The target is a CYTH domain-containing protein.

Target sequence: MEIERKFLVRKLPNLAGIRKVVYERYYLYKGNGIEIRIQKKMNRYEFERKIETTHLSRETQKFEITKQEFEFLKGQASEALVRDSYLISENPEVSIKIYHGRFEGLMRAEVEFKTEEEAEKFSAPEWFGSEISNSSLGRDSKLIDLTDEEFATELKVAV

Starting minibinder sequence: NELEEMKEIFVRIGERYIKDSDDDAKARFRERLQDVLEDIDERLNRGPSRSEFIKAFIQAVVEFALEQ

In silico complex, binder last:
Amino acid sequence: MEIERKFLVRKLPNLAGIRKVVYERYYLYKGNGIEIRIQKKMNRYEFERKIETTHLSRETQKFEITKQEFEFLKGQASEALVRDSYLISENPEVSIKIYHGRFEGLMRAEVEFKTEEEAEKFSAPEWFGSEISNSSLGRDSKLIDLTDEEFATELKVAV
Amino acid sequence: NELEEMKEIFVRIGERYIKDSDDDAKARFRERLQDVLEDIDERLNRGPSRSEFIKAFIQAVVEFALEQ
């Protein structure tokens, strides 16, 4: 069970010395509250199924696959969604995602909570921007469906 | 043999996908997967599309998720 709130980043903190984890993500299926995706996470390859439970939570099944299996499945996948991830704190867990390619300009802070009560009580620091938990910018499966014009509009409106 | 390699990939991924499921659920998935593999064999003589086989495998994965 993942309980998260997501925000734009208004002012990027100094990331020097924080490990960068590079993701290259591809969607194989989206529908009926189910997502099937594969990704390259640094030098590892993963298969992931997500089932939506609430607007804040999803059940996830994830396991490693081989490079051969990944490349085979990628042939029928969506375009790549490439992002960097930086884990900057752990109580609550805060990570920053920096997007590339046609999604360049999106910087997302993701805060993961142990309980919904903690999520509800969370006060965003001044360097966060607008909350985007429920927008197309807040979920990779929705983000990838935006046209370039829609992405630009969504990013501009969400200041 | 590319076709046999494809079937092996689906079996390997499928087994990892159902690893933690109960025996009845595993049996149902394996039966469904066998149908996919047999359809691949039947299409060999018609110039099968890789994309069609991947879609069929993913559909089996989705159907299993909906049963949970």
């Amino acid at each position: 069970m993942e309980i998260e709130r997501k925000f734009l980043v208004r002012k990027l903190p100094n990331l020097a010395g924080i490990r960068k984890v590079v993701y290259e993500r591809y969607y194989l299926y989206k529908g009926n509250g189910i997502e099937i995706r594969i990704q390259k996470k640094m030098n590892r390859y993963e298969f992931e199924r997500k089932i939506e439970t609430t607007h804040l939570s999803r059940e996830t099944q994830k396991f490693e696959i081989t490079k051969q299996e990944f490349e085979f499945l990628k042939g029928q996948a969506s375009e790549a969604l490439v992002r960097d991830s930086y884990l900057i704190s752990e109580n609550p867990e805060v990570s920053i995602k920096i997007y590339h390619g046609r999604f360049e300009g999106l910087m997302r802070a993701e805060v993961e909570f142990k309980t919904e009560e903690e999520a509800e009580k969370f006060s965003a620091p001044e360097w966060f921007g607008s909350e985007i938990s429920n927008s197309s910018l807040g979920r990779d499966s929705k983000l990838i469906d935006l046209t370039d014009e829609e992405f630009a509009t969504e990013l501009k409106v969400a200041v | 043999n590319e076709l046999e390699e494809m079937k092996e990939i689906f079996v390997r991924i499928g087994e990892r996908y159902i690893k933690d499921s109960d025996d009845d659920a595993k049996a149902r998935f394996r039966e469904r997967l066998q149908d996919v593999l047999e359809d691949i064999d039947e299409r060999l003589n018609r110039g099968p599309s890789r994309s069609e086989f991947i879609k069929a495998f993913i559909q089996a994965v989705v159907e299993f998720a909906l049963e949970q």

All structures and outcomes described here are computed predictions, not measurements.

The first variant introduces I9->N and Y17->F into the starting design, which serves as the template until a variant betters it. In binder helix 1, I9 rests against target E69 and F72, and Y17 against target R49, Q61 and F63. The pair probably leaves the binder holding the target far less tightly, as modelled. N9 loses target E69 and F17 loses target R49, so reduced packing at either site may be responsible.

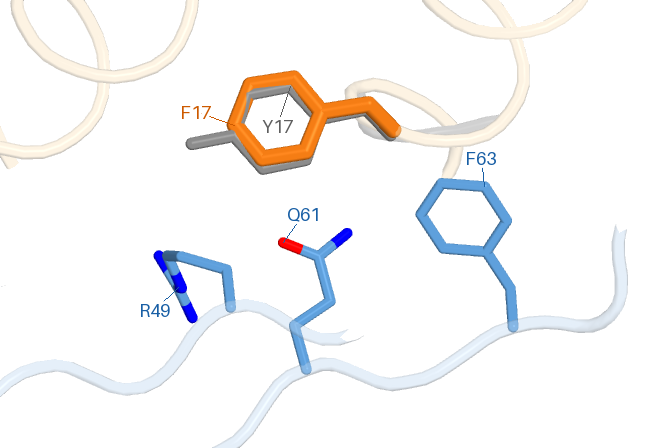
Y17->F beside target R49, Q61 and F63, with the old side chain gray, the new one orange and target residues blue. Dashes in these pictures mark polar contacts in a single prediction; the discussion ignores those that don't recur across predictions.

The next variant combines M6->K in helix 1 with I54->K and I58->T in helix 3. M6 touches target F72, I54 target F72 and Q76, and I58 target L28, Y29 and I36. The mutations leave predicted binding to the target about unchanged and are not kept. K6 still meets target F72, K54 hydrogen-bonds to the target L73 backbone, and T58 retains only target Y29. New packing by binder F10 and F57 may offset the losses.

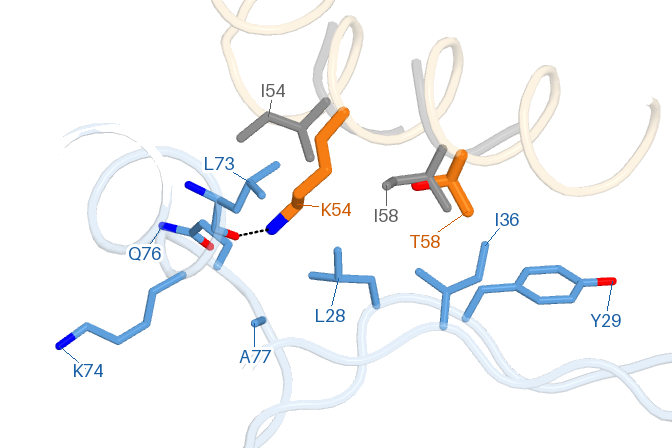
I54->K and I58->T near target L28, Y29, I36, L73 and Q76.

Y17->Q and S51->A replace the ring lying on target R49, Q61 and F63 and a helix 3 serine touching target Q76. Together they weaken predicted binding. Q17 hydrogen-bonds to target R49 and Q61, and A51 keeps the serine's contact, suggesting that added polar bonds do not make up for aromatic packing.

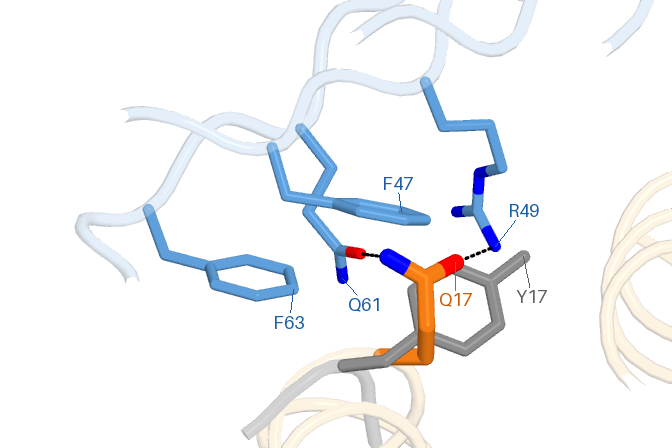
Y17->Q with target R49, Q61 and F63.

I9->L and I58->F exchange two isoleucines, the first against target E69 and F72, the second against target L28, Y29 and I36. The binder is expected to hold the target less tightly. L9 keeps both partners, F58 trades target Y29 for F47, and binder I13 and R16 lose target L73 and I65, respectively. The new shapes may disturb the seating of helix 1.

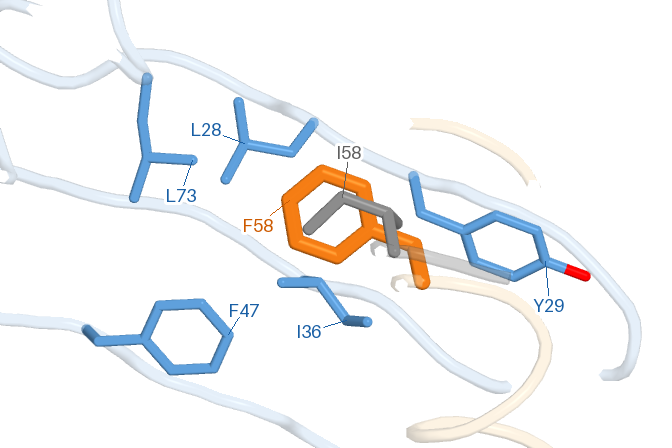
I58->F among target L28, Y29, I36 and F47.

I13->V shortens a helix 1 residue nestled among target F47, F63, E69 and L73, while R32->K alters a helix 2 residue with no stable target contact. Computed binding to the target stays much the same, and the template stands. V13 gives up only target L73 and K32 remains unengaged, so a slightly smaller hydrophobic residue seems acceptable at position 13.

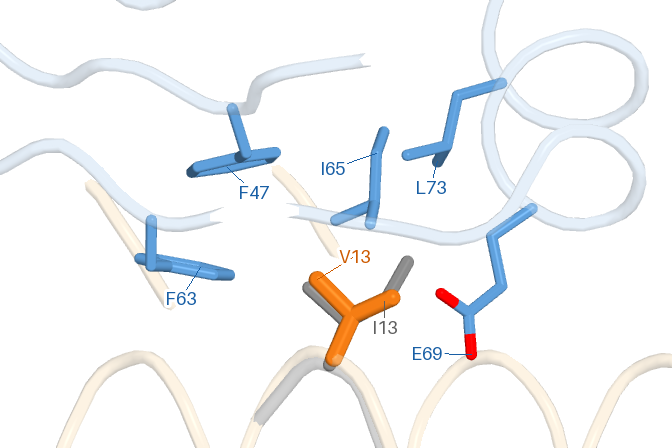
I13->V among target F47, F63, E69 and L73.

R12->D, I13->E and L66->S change, respectively, a salt-bridge partner of target E69, the isoleucine on target F47 and F63, and a helix 3 contact with target I34. They greatly weaken predicted binding. No reliable bound arrangement emerges, so the new contacts are unknown. Plausibly, both carboxylates repel target E69, and burying E13 against aromatic rings is costly.

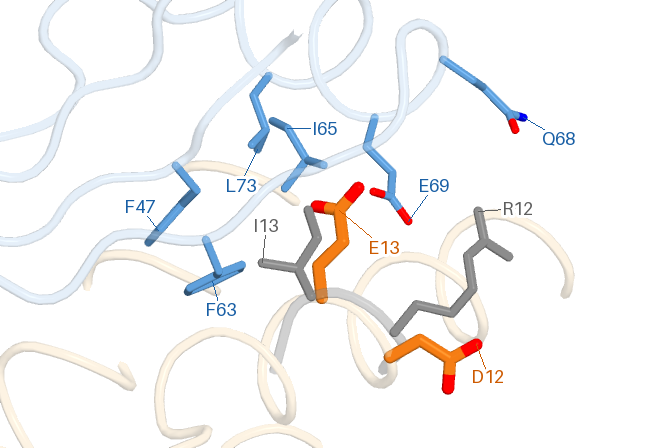
I13->E and R12->D, superimposed on the template's pose, near target F47, F63 and E69.

I9->Q and R12->K alter the packing on target E69 and F72 and the adjacent salt bridge to E69. The likely result, by prediction, is a looser hold on the target. Q9 retains only target F72, and K12 scarcely reaches target E69. Positive charge alone may not preserve the bridge, although either mutation could account for the decline.

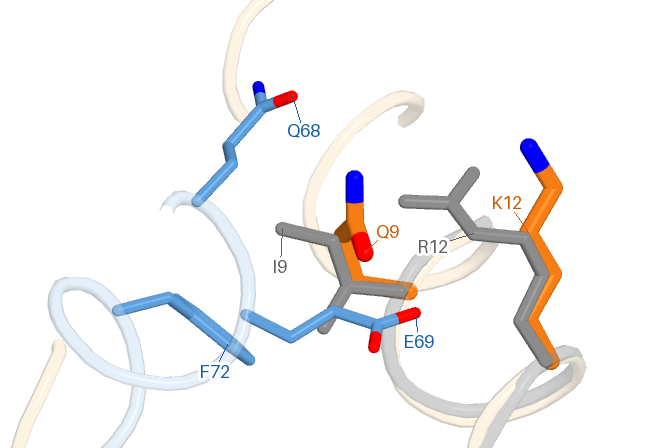
I9->Q and R12->K facing target Q68, E69 and F72.

I13->V returns alongside Y17->L, so that two residues sharing target F63 change together. The combination weakens modelled binding to the target. V13 again lacks target L73, while L17 keeps target F63 and its backbone hydrogen bond to target Q61 but no longer packs against R49 or Q61. Because V13 is tolerated earlier, loss of the tyrosine is the likelier cause.

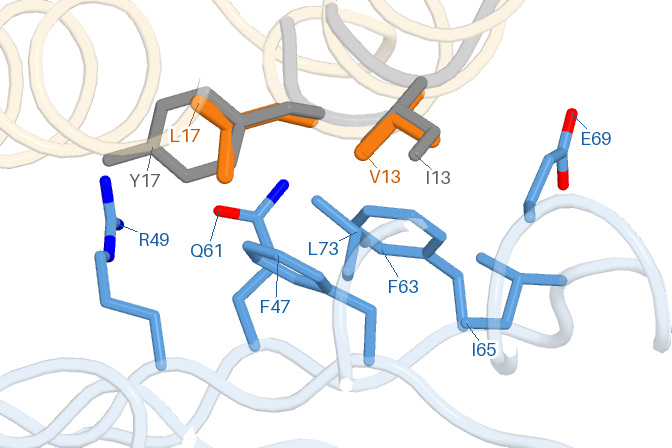
I13->V and Y17->L with target F47, R49, Q61 and F63.

In the variant with R16->K and A65->F, the outgoing helix 1 arginine touches target F63 and I65, bonds to the E64 backbone and pairs with E69; the helix 3 alanine touches target R49. The mutations weaken computed binding. K16 loses only target I65, and binder F65 adds target I34 and I51. These contacts do not readily explain the result.

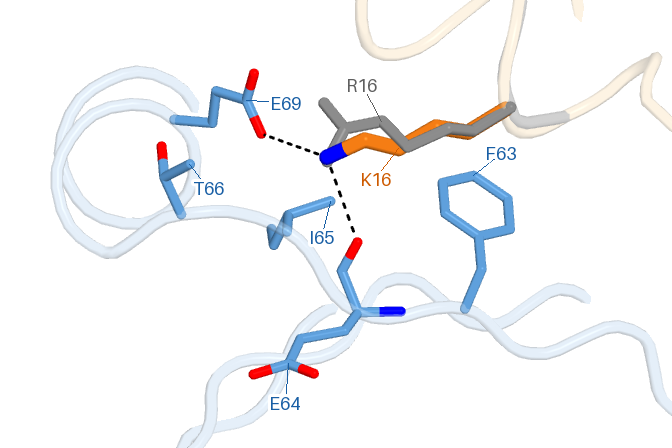
R16->K beside target F63, E64, I65 and E69.

M6->I, F10->Y and R16->Y change two helix 1 residues on target F72 and the arginine linking target E64 and E69. The binder is predicted to grip the target far less tightly. I6 and Y10 still meet target F72, whereas Y16 keeps only target F63. The lost salt bridge and hydrogen bond are a plausible cause, though not isolated here.

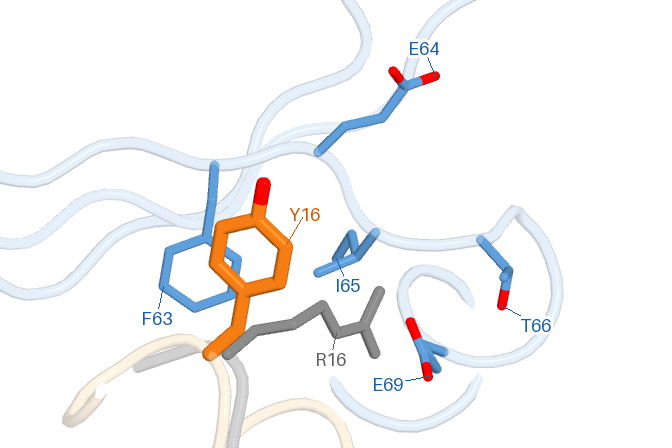
R16->Y beside target F63, E64 and E69.

R12->H, Y17->L and L66->F replace the bridge to target E69, the ring on target R49, Q61 and F63, and the leucine on target I34. They weaken predicted binding to the target. H12 hydrogen-bonds to target E69, L17 meets target R49 and F63, and F66 adds target N32. Binder R16 also loses its bridge, and leaving target E69 without a charged partner may compound the loss of the tyrosine.

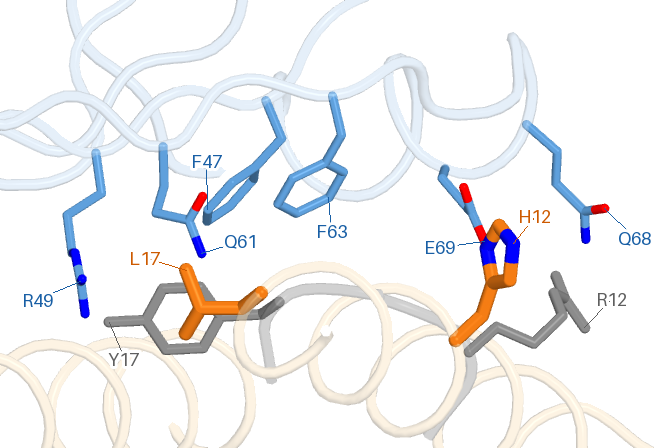
Y17->L and R12->H with target R49, Q61, F63 and E69.

E5->K, R50->N and I54->L affect a helix 1 residue grazing target Q68 and two helix 3 residues on target F72, the latter also on Q76. They have no appreciable effect on computed binding and are set aside. K5 has no stable contact, N50 only brushes target Q76, and L54 lies against target L73 and Q76. Binder E5 and R50 thus appear dispensable.

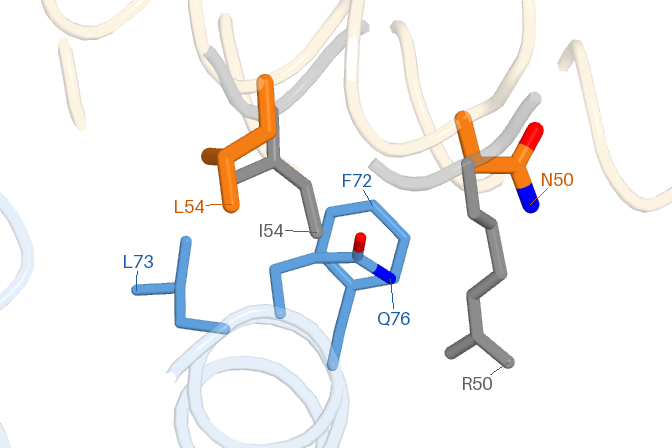
I54->L and R50->N near target F72, L73 and Q76.

I54->R and K55->S change helix 3 neighbors that both touch target Q76, with I54 also on target F72. The pair probably leaves the binder holding the target more tightly, as modelled, and this variant becomes the template. R54 lies along target F72, L73, G75 and Q76, hydrogen-bonding to the G75 backbone and to Q76, and S55 also bonds to target Q76. Satisfying polar groups on this target helix may help, but neither mutation is tested alone.

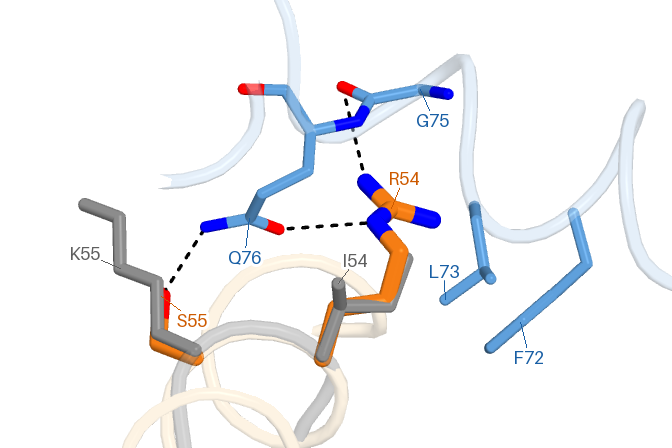
I54->R and K55->S along target F72, L73, G75 and Q76.

F10->I, E52->D and V61->L are made in this new template, where F10 touches target F72 and, in helix 3, E52 has no stable contact and V61 touches target I36. They improve predicted binding, and all three pass into the template. I10 stays on target F72, D52 remains unengaged, and L61 meets target F47. Binder Y17, F57 and I58 gain packing on target F47, L73 and Q76, respectively, while binder I13 leaves F47. A better overall hydrophobic fit is a possible reason.

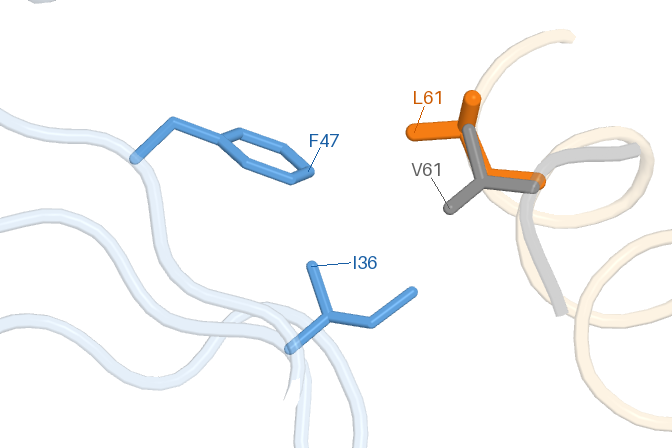
V61->L with target I36 and F47.

R50->Y and R54->K replace two arginines on target F72, of which R54 now hydrogen-bonds to target Q76 and the F72 and G75 backbones. The mutations have essentially no effect on modelled binding and are not adopted. Y50 makes no stable contact, and K54 merely rests against target F72. The contacts do not explain this tolerance, which suggests that the R54 hydrogen bonds are not essential.

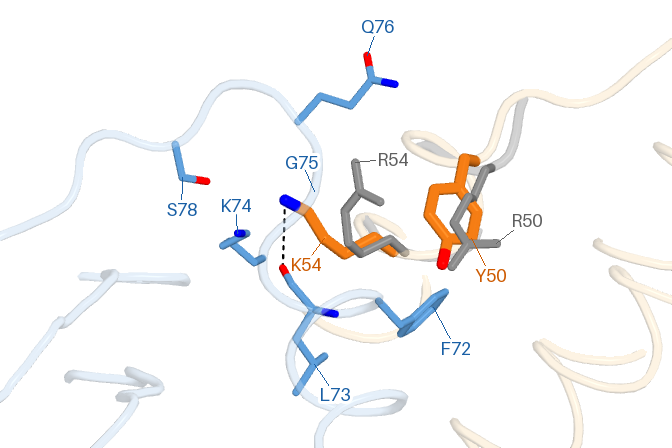
R54->K and R50->Y near target F72, G75 and Q76.

M6->A and R54->Q shorten the methionine on target F72 and neutralize the arginine lying along target F72, L73, G75 and Q76. The binder is expected to hold the target less tightly, so the template stands. A6 hardly reaches target F72, while Q54 keeps hydrogen bonds to target F72 and Q76 but loses L73 and G75. Since lysine is tolerated with fewer contacts, the missing charge or methionine packing may be responsible.

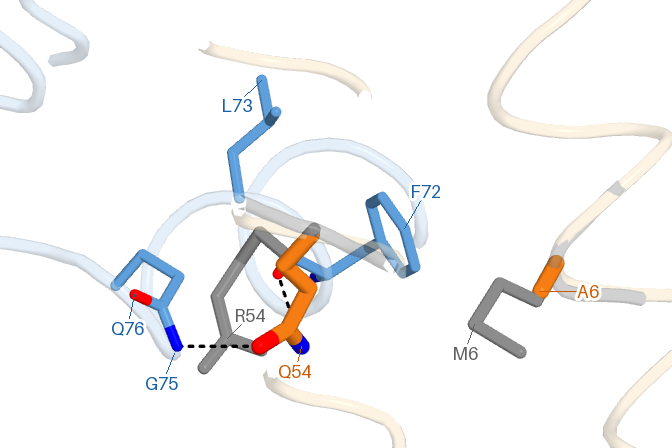
R54->Q and M6->A near target F72, L73, G75 and Q76.

The best design overall carries F10->I, E52->D, I54->R, K55->S and V61->L. It has a confidently modelled interface and is predicted to bind far better than the start.

Final sequence: NELEEMKEIIVRIGERYIKDSDDDAKARFRERLQDVLEDIDERLNRGPSRSDFRSAFIQALVEFALEQ

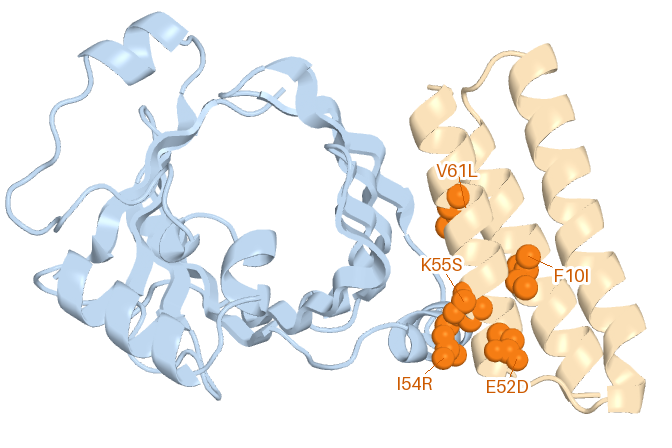
The final complex, with the target pale blue, the binder pale orange and side chains that differ from the start as orange spheres.

Against this target, the predictions favor a binder whose helices 1 and 3 cover target F47, F63, F72 and L73 with hydrophobic side chains and pair positive charge with target E69. On binder helix 1, they favor I9, isoleucine or valine at 13, arginines at 12 and 16, tyrosine at 17, and side chains at 6 and 10 large enough to reach target F72. On binder helix 3, they favor a long, positive residue at 54 with serine at 55 beside target Q76, and leucine at 61, whose benefit is seen only together with I10 and D52. Binder I58, V62, A65 and L66 complete the nonpolar face, while positions 5, 32 and 50 appear permissive. The predictions disfavor acidic residues at binder positions 12 and 13, polar residues at 9, and replacement of R12, R16 or Y17, although each of these preferences is inferred from mutations made in combination.